# Minibinder design against a DUF192 domain-containing protein

This site on the DUF192 domain-containing protein from Castellaniella sp. mixes two kinds of chemistry. Aromatic and nonpolar target residues, including a tryptophan, a tyrosine and a proline, lie among serines, threonines and other polar groups. A binder has to cover the greasy surfaces while leaving their polar neighbours with hydrogen-bond partners or access to water.

Target sequence: MTTSYLPRLTRAMTLAAIAAAAPAVAQNPLPEQALRVGPHTIRVERADTPYTQSQGLMYRHDLDEDAGMLFEFDATDTLCFWMKNTLIPLSIAFIHEQRIVDIQDMQPLTTESHCSAYPANQALEMNQGWFARHGIRVGDPIGKIPSVPPTPSGPGALNRDFAPQSPN

Starting design, a helical minibinder of 75 residues: MTLKEFVKKPADDLKEMVELYKSGKMGSEDDRKMIRSNIIILIKVVENALAESDEDREFHLEALAFLKSLLEQVS

Backbone model:
């Protein structure tokens, strides 16, 4: 008797009915927020949870010219990225204390290590070449993303990760 | 993509990368840091899943133990 597929199929059918409430949310674009990069304003999705940081821009087929993803980590350290499962060419800017400390180009579908040359706690991914095209260099400032005040009551108070910050 | 499916693929990729690191085919300090960083982030994804729901709990417990073992291999 092949127990690996019969009991799991039965249990999976029960769990699938429960799991139907858990769609693949990370494949949908996150809400965008405005971010200053030097004199320019871009739109970013925020990767500020382990799930969004792990997903990144994987499987995206395109990214608007002035759209990006801002990765935000709890600690300042050497940050290391790869492009395994990322389909579009990207540039990454590593950020510490609202300043760009390193910029690297990254090729799609590669496992080459891209580690920050200096400790950083944020990273900004854009379409490859965006920084060069807009005259953005190491040392240039990055704006702050405004926090949304917590809702005093109601369901939103428990959903800080569910209702990410958006530019207004 | 379900969370279980989301965890499975990166976990398998990280196993492959750890084997390449151990064999010396990816032996740089930057390679070590990159592999460790990705394992640590995925551990946090699995830990959050365990904290938020009993959905696929056995899978997530097994994935967590597996990822922690990988992390030790690149310490």
């Amino acid at each position: 008797m092949t127990t690996s597929y019969l009991p799991r199929l039965t249990r999976a059918m029960t769990l699938a009915a429960i799991a139907a409430a858990a769609p693949a949310v990370a494949q949908n674009p996150l809400p965008e927020q405005a971010l200053r990069v030097g004199p320019h304003t871009i739109r970013v999705e925020r990767a500020d949870t382990p799930y969004t940081q792990s997903q990144g821009l994987m499987y995206r087929h395109d990214l608007d010219e002035d759209a990006g993803m801002l990765f935000e980590f709890d600690a300042t350290d050497t940050l290391c990225f790869w492009m395994k499962n990322t389909l579009i060419p990207l540039s990454i800017a590593f950020i510490h204390e609202q300043r760009i400390v390193d910029i690297q180009d990254m090729q799609p579908l590669t496992t080459e290590s891209h580690c920050s040359a200096y400790p950083a706690n944020q990273a900004l991914e854009m379409n490859q070449g965006w920084f060069a095209r807009h005259g953005i260099r190491v040392g240039d400032p990055i704006g702050k993303i405004p926090s949304v005040p917590p809702t005093p009551s109601g369901p939103g108070a428990l959903n800080r990760d569910f209702a990410p910050q958006s530019p207004n | 993509m379900t969370l279980k499916e989301f965890v499975k693929k990166p976990a398998d990729d990280l196993k492959e990368m750890v084997e390449l690191y151990k064999s010396g085919k990816m032996g740089s300090e930057d390679d070590r840091k990159m592999i460790r960083s990705n394992i640590i982030i995925l551990i946090k994804v699995v830990e959050n899943a365990l904290a938020e729901s009993d959905e696929d709990r056995e899978f997530h417990l097994e994935a967590l133990a597996f990822l922690k073992s990988l992390l030790e291999q690149v310490s």

Nothing here is measured in a lab: the structures are predicted, and each effect is judged from how a model rates the interface. Each candidate makes one substitution in the baseline, meaning the best design so far.

1. D30P replaces an aspartate in binder helix 2 that rests against target C115. Predicted affinity is lower, and the starting design remains the baseline. The model cannot place this candidate reliably, so its contacts are unknown. Proline removes both a negative charge and a backbone NH, and it restricts the backbone, any of which could disturb this end of the helix.

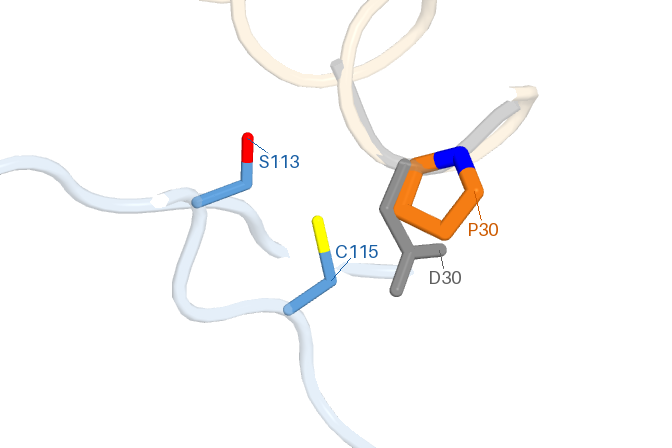
Binder substitution D30P is laid onto the baseline pose, with the old side chain in gray, the new one in orange, and target S113 and C115 in blue. Throughout, dashed lines are the polar contacts of just the one model drawn; the discussion ignores those that don't recur across predictions.

2. M17Q changes a helix 1 methionine that lies against target W82 and T111. The candidate has lower predicted affinity, so M17 stays. No dependable bound structure emerges. Glutamine is close to methionine in length but ends in a polar amide, which suggests that reach alone is insufficient and that the surface beside the tryptophan prefers a nonpolar partner.

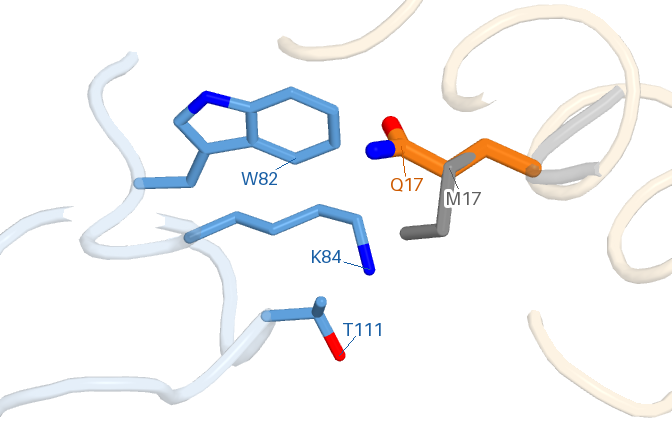
M17Q is overlaid on the baseline pose beside target W82, K84 and T111.

3. M34F puts an aromatic ring in helix 2, where the methionine fits against target C80, W82 and S113. This lowers predicted affinity and is not kept. The candidate's position on the target is uncertain. Since both side chains are hydrophobic, shape is the likelier issue: methionine can bend to follow an uneven surface, whereas phenylalanine brings a broad, rigid ring.

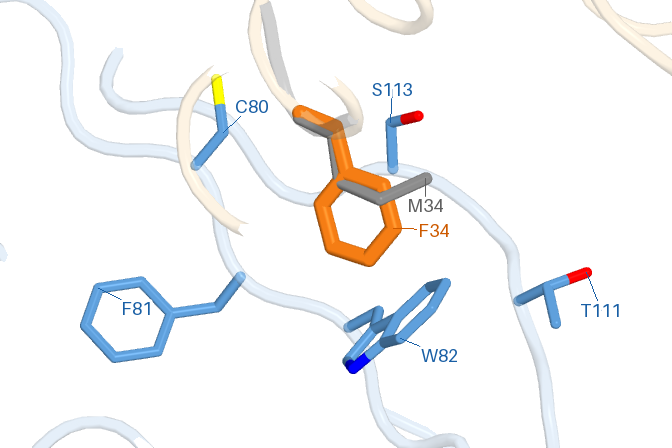
M34F is shown on the baseline pose with target C80, F81, W82, T111 and S113.

4. V45I adds one carbon to a helix 2 valine in contact with target P50 and Y51. Predicted affinity comes out lower, and the baseline keeps its valine. There is no trustworthy pose to inspect. Isoleucine preserves the branching and the nonpolar character, so one possible reading is that there is little spare room against these two target rings.

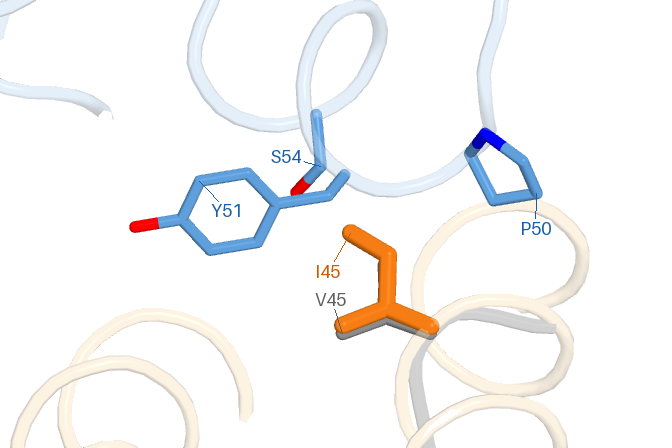
V45I is superimposed on the baseline pose near target P50, Y51 and S54.

5. E16R reverses the charge of a helix 1 glutamate that only grazes target K84. The result is lower predicted affinity, and E16 is retained. The model does not settle on a binding arrangement. Charges interact without close packing, so arginine may turn a loose attraction to the target lysine into repulsion.

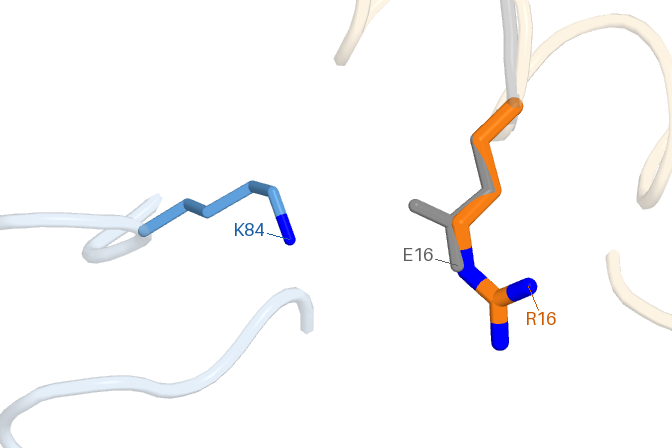
E16R appears on the baseline pose next to target K84.

6. K44W exchanges a helix 2 lysine, which leans on target P50, for tryptophan. Predicted affinity is lower than for the baseline, which stands. The new contacts cannot be assigned with confidence. Aromatic rings often stack well on proline, but here the indole may be too bulky, or the lysine's charge and flexibility may be useful in themselves.

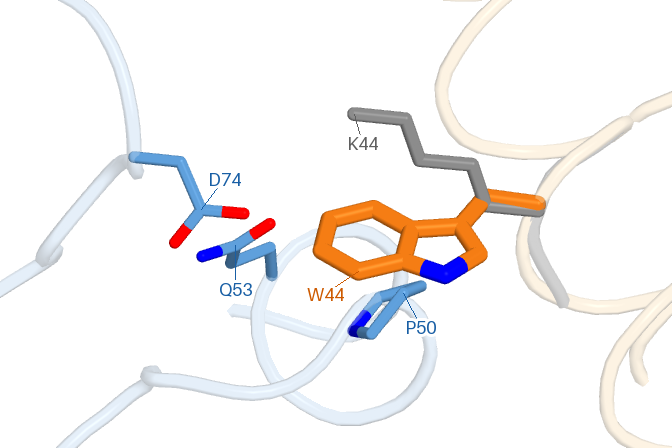
K44W is laid onto the baseline pose with target P50, Q53 and D74.

7. K9Y alters a helix 1 lysine that makes only glancing contact with target Y59 and N85. With tyrosine, predicted affinity is lower, and the substitution is dropped. The modelled complex is too uncertain to show whether the two tyrosines meet. A stiff ring may fit this edge of the interface less easily than a flexible, charged chain.

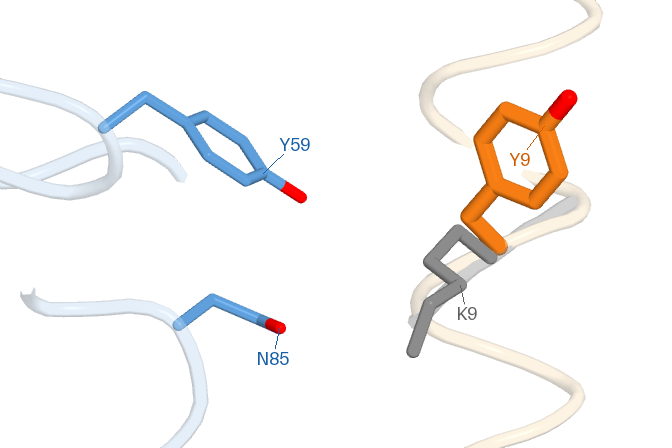
K9Y is overlaid on the baseline pose near target Y59 and N85.

8. I41T shortens a helix 2 isoleucine nestled among target P50, Q53 and S54. Lower predicted affinity leaves I41 in place. No reliable placement is found for the candidate. Threonine keeps the branch near the backbone but offers less nonpolar surface, and its hydroxyl probably fails to make up for the lost packing, even with polar target residues nearby.

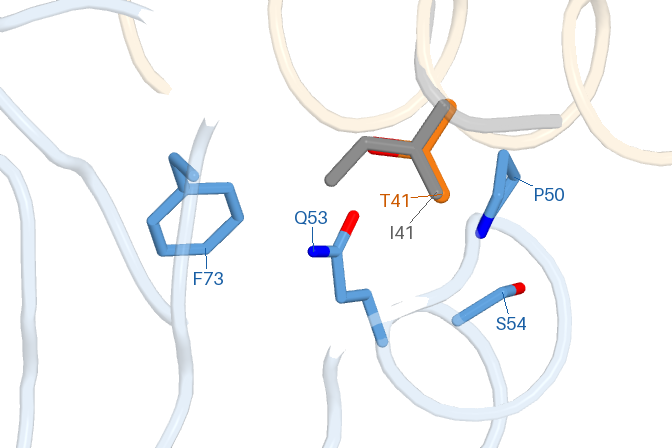
I41T is shown on the baseline pose among target P50, Q53, S54 and F73.

9. K9M returns to the helix 1 lysine at the fringe of target Y59 and N85. This candidate is also lower in predicted affinity, so the baseline is unchanged. Its binding geometry is unresolved. Methionine is flexible and unbranched like lysine, so the result points to a role for the terminal amine, which tyrosine also lacks.

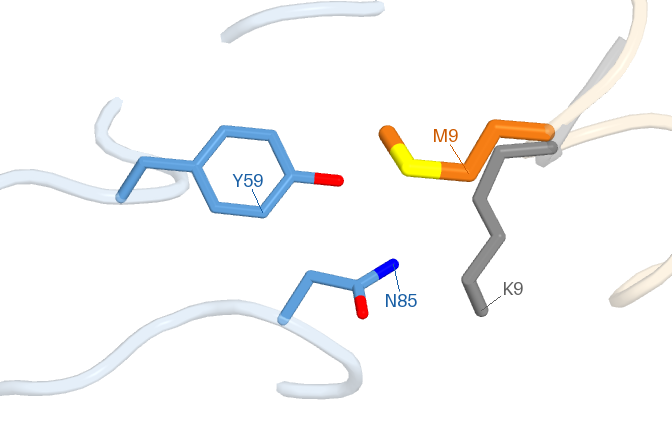
K9M is superimposed on the baseline pose beside target Y59 and N85.

10. K9R keeps the positive charge at the same binder position, where lysine brushes target Y59 and N85. Predicted affinity is again lower, and K9 stays. The model offers no dependable contacts to explain this, but charge alone appears insufficient. Taken together, the three replacements suggest a preference for lysine's compact amine on a slender chain.

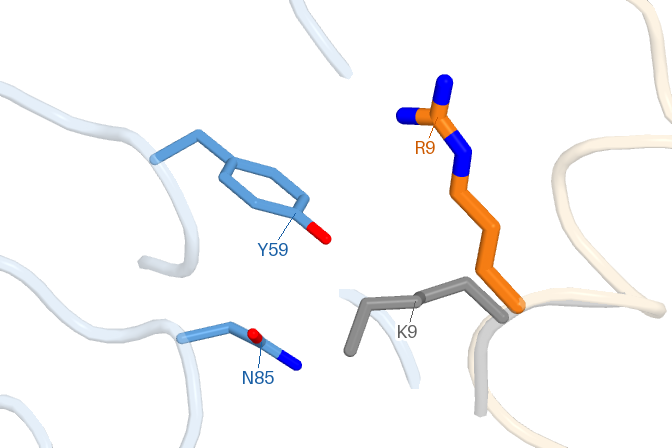
K9R appears on the baseline pose with target Y59 and N85.

11. N38Q lengthens by one methylene a helix 2 asparagine that sits against target W82. Predicted affinity is much higher, and this candidate becomes the baseline. Q38 lies against the same tryptophan, so a new partner does not explain the gain. The longer chain may let the amide settle more comfortably against the indole while keeping its polar atoms solvated.

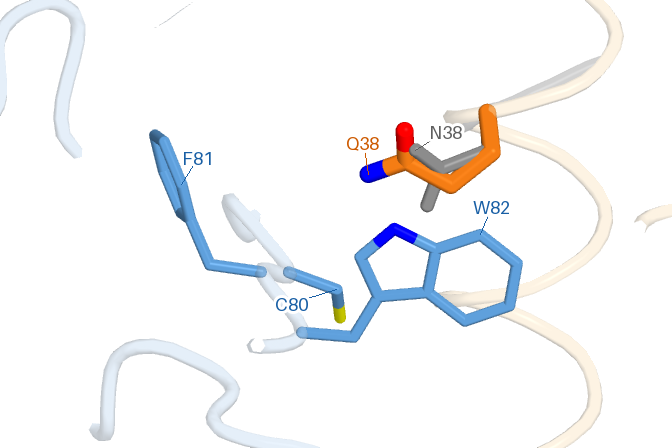
N38Q is shown with target C80, F81 and W82.

12. M17K, made in the baseline that now carries Q38, puts a charge where the helix 1 methionine meets target W82 and T111. The outcome is much lower predicted affinity, and methionine is retained. The candidate cannot be positioned with any certainty. As with glutamine, the likely cost is that a group which favors water replaces nonpolar cover for the tryptophan.

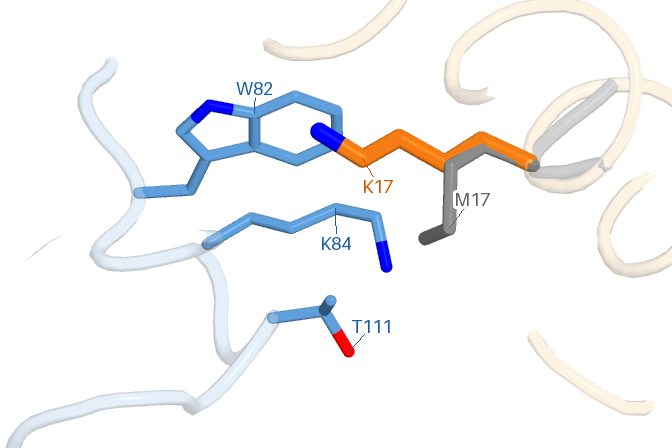
M17K is laid onto the baseline pose near target W82, K84 and T111.

13. M26K changes a methionine in the loop between binder helices 1 and 2, where it has only marginal contact with target T111. Predicted affinity is higher, and K26 joins Q38 in the baseline. The lysine rests against T111 and forms a hydrogen bond to its backbone. That bond is a plausible source of the gain, since lysine can donate to a carbonyl oxygen and methionine cannot. The same exchange thus has opposite predicted effects at binder positions 17 and 26, although both lie near target T111.

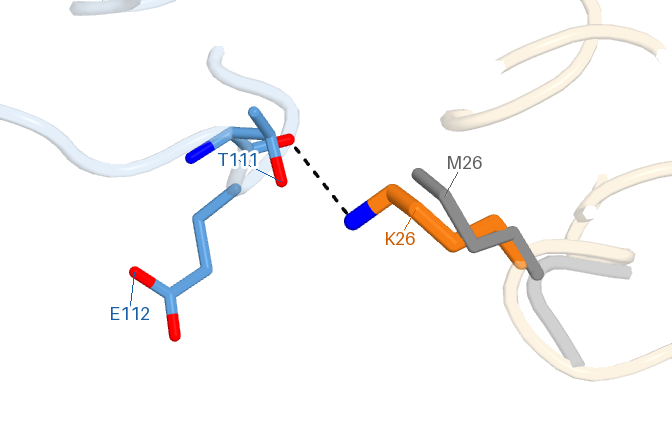
M26K is shown beside target T111 and E112, with the old binder laid onto the new pose.

14. P10M replaces a proline within helix 1 that has no consistent contact with the target. This gives much higher predicted affinity, and M10 is carried forward with K26 and Q38. The new methionine packs against target M58, and the binder shifts its pose. Elsewhere, binder M1 comes to rest on target Y59, while binder S37 loses a hydrogen bond to the backbone of target C80. The added nonpolar contact probably helps, and removing proline may also make the helix more regular by restoring a backbone NH. This one substitution cannot separate those effects.

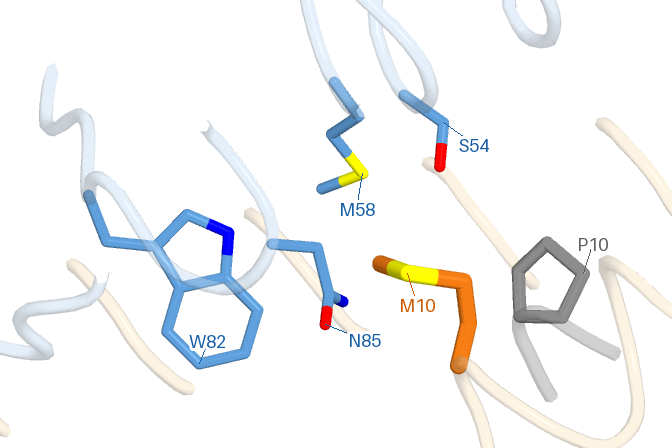
P10M is shown with target S54, M58, W82 and N85.

15. E55K reverses the charge of a binder loop glutamate that just reaches target A21. Predicted affinity is essentially unchanged, so the baseline keeps E55. The lysine finds no lasting partner on the target. This position probably faces mostly solvent, where either charge is acceptable.

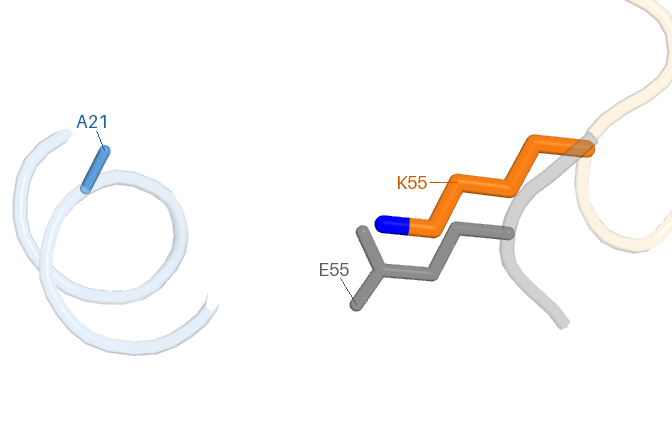
E55K is shown near target A21.

16. K26R replaces the binder loop lysine that lies against target T111 and hydrogen-bonds to its backbone. There is no clear change in predicted affinity, and K26 stays. Arginine preserves the backbone bond and makes another hydrogen bond to T111 in place of the packing contact. The pose also shifts, and binder D13 gains a salt bridge with target K84. These extra polar contacts bring no evident benefit, perhaps because either long, positive side chain already supplies the useful backbone bond.

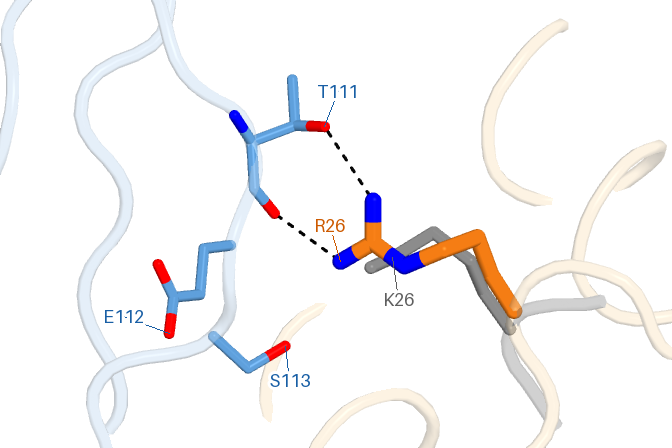
K26R is shown with target T111, E112 and S113.

The best design overall is candidate 14, which combines P10M, M26K and N38Q. Its predicted affinity is much higher than that of the starting design, and its interface is modelled with confidence.

Final sequence: MTLKEFVKKMADDLKEMVELYKSGKKGSEDDRKMIRSQIIILIKVVENALAESDEDREFHLEALAFLKSLLEQVS

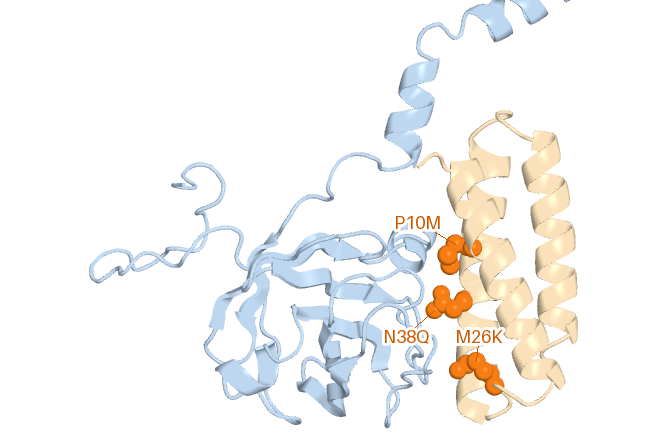
The whole final complex is shown with the target in pale blue, the binder in pale orange, and the side chains that differ from the start as orange spheres.

The predictions favor a binder that surrounds target W82 with flexible, mostly nonpolar side chains. Binder L14, M17, M34 and Q38 all contact it. Methionine is preferred to glutamine or lysine at position 17 and to phenylalanine at 34, while glutamine does much better than asparagine at 38. Nearby, methionine at binder position 10 reaches target M58 and is strongly favored over proline.

A second patch, around target P50, Y51 and S54, is covered by binder L3, F6, I41, K44 and V45. Here the predictions favor keeping isoleucine at 41, lysine at 44 and the small valine at 45. The roles of binder L3, F6 and L14 rest on modelled contacts alone.

Among the polar contacts, binder position 26 suits a long hydrogen-bond donor, either lysine or arginine, that can reach the backbone of target T111. Position 9 favors lysine, which hydrogen-bonds to target N85 in the final model. Binder D13 and D31, both untested, bond to target N85 and S113 respectively. The predictions argue against proline at binder position 30, arginine at 16, polar replacements at 17 and 41, and added bulk at 34, 44 and 45, whereas position 55 tolerates either charge.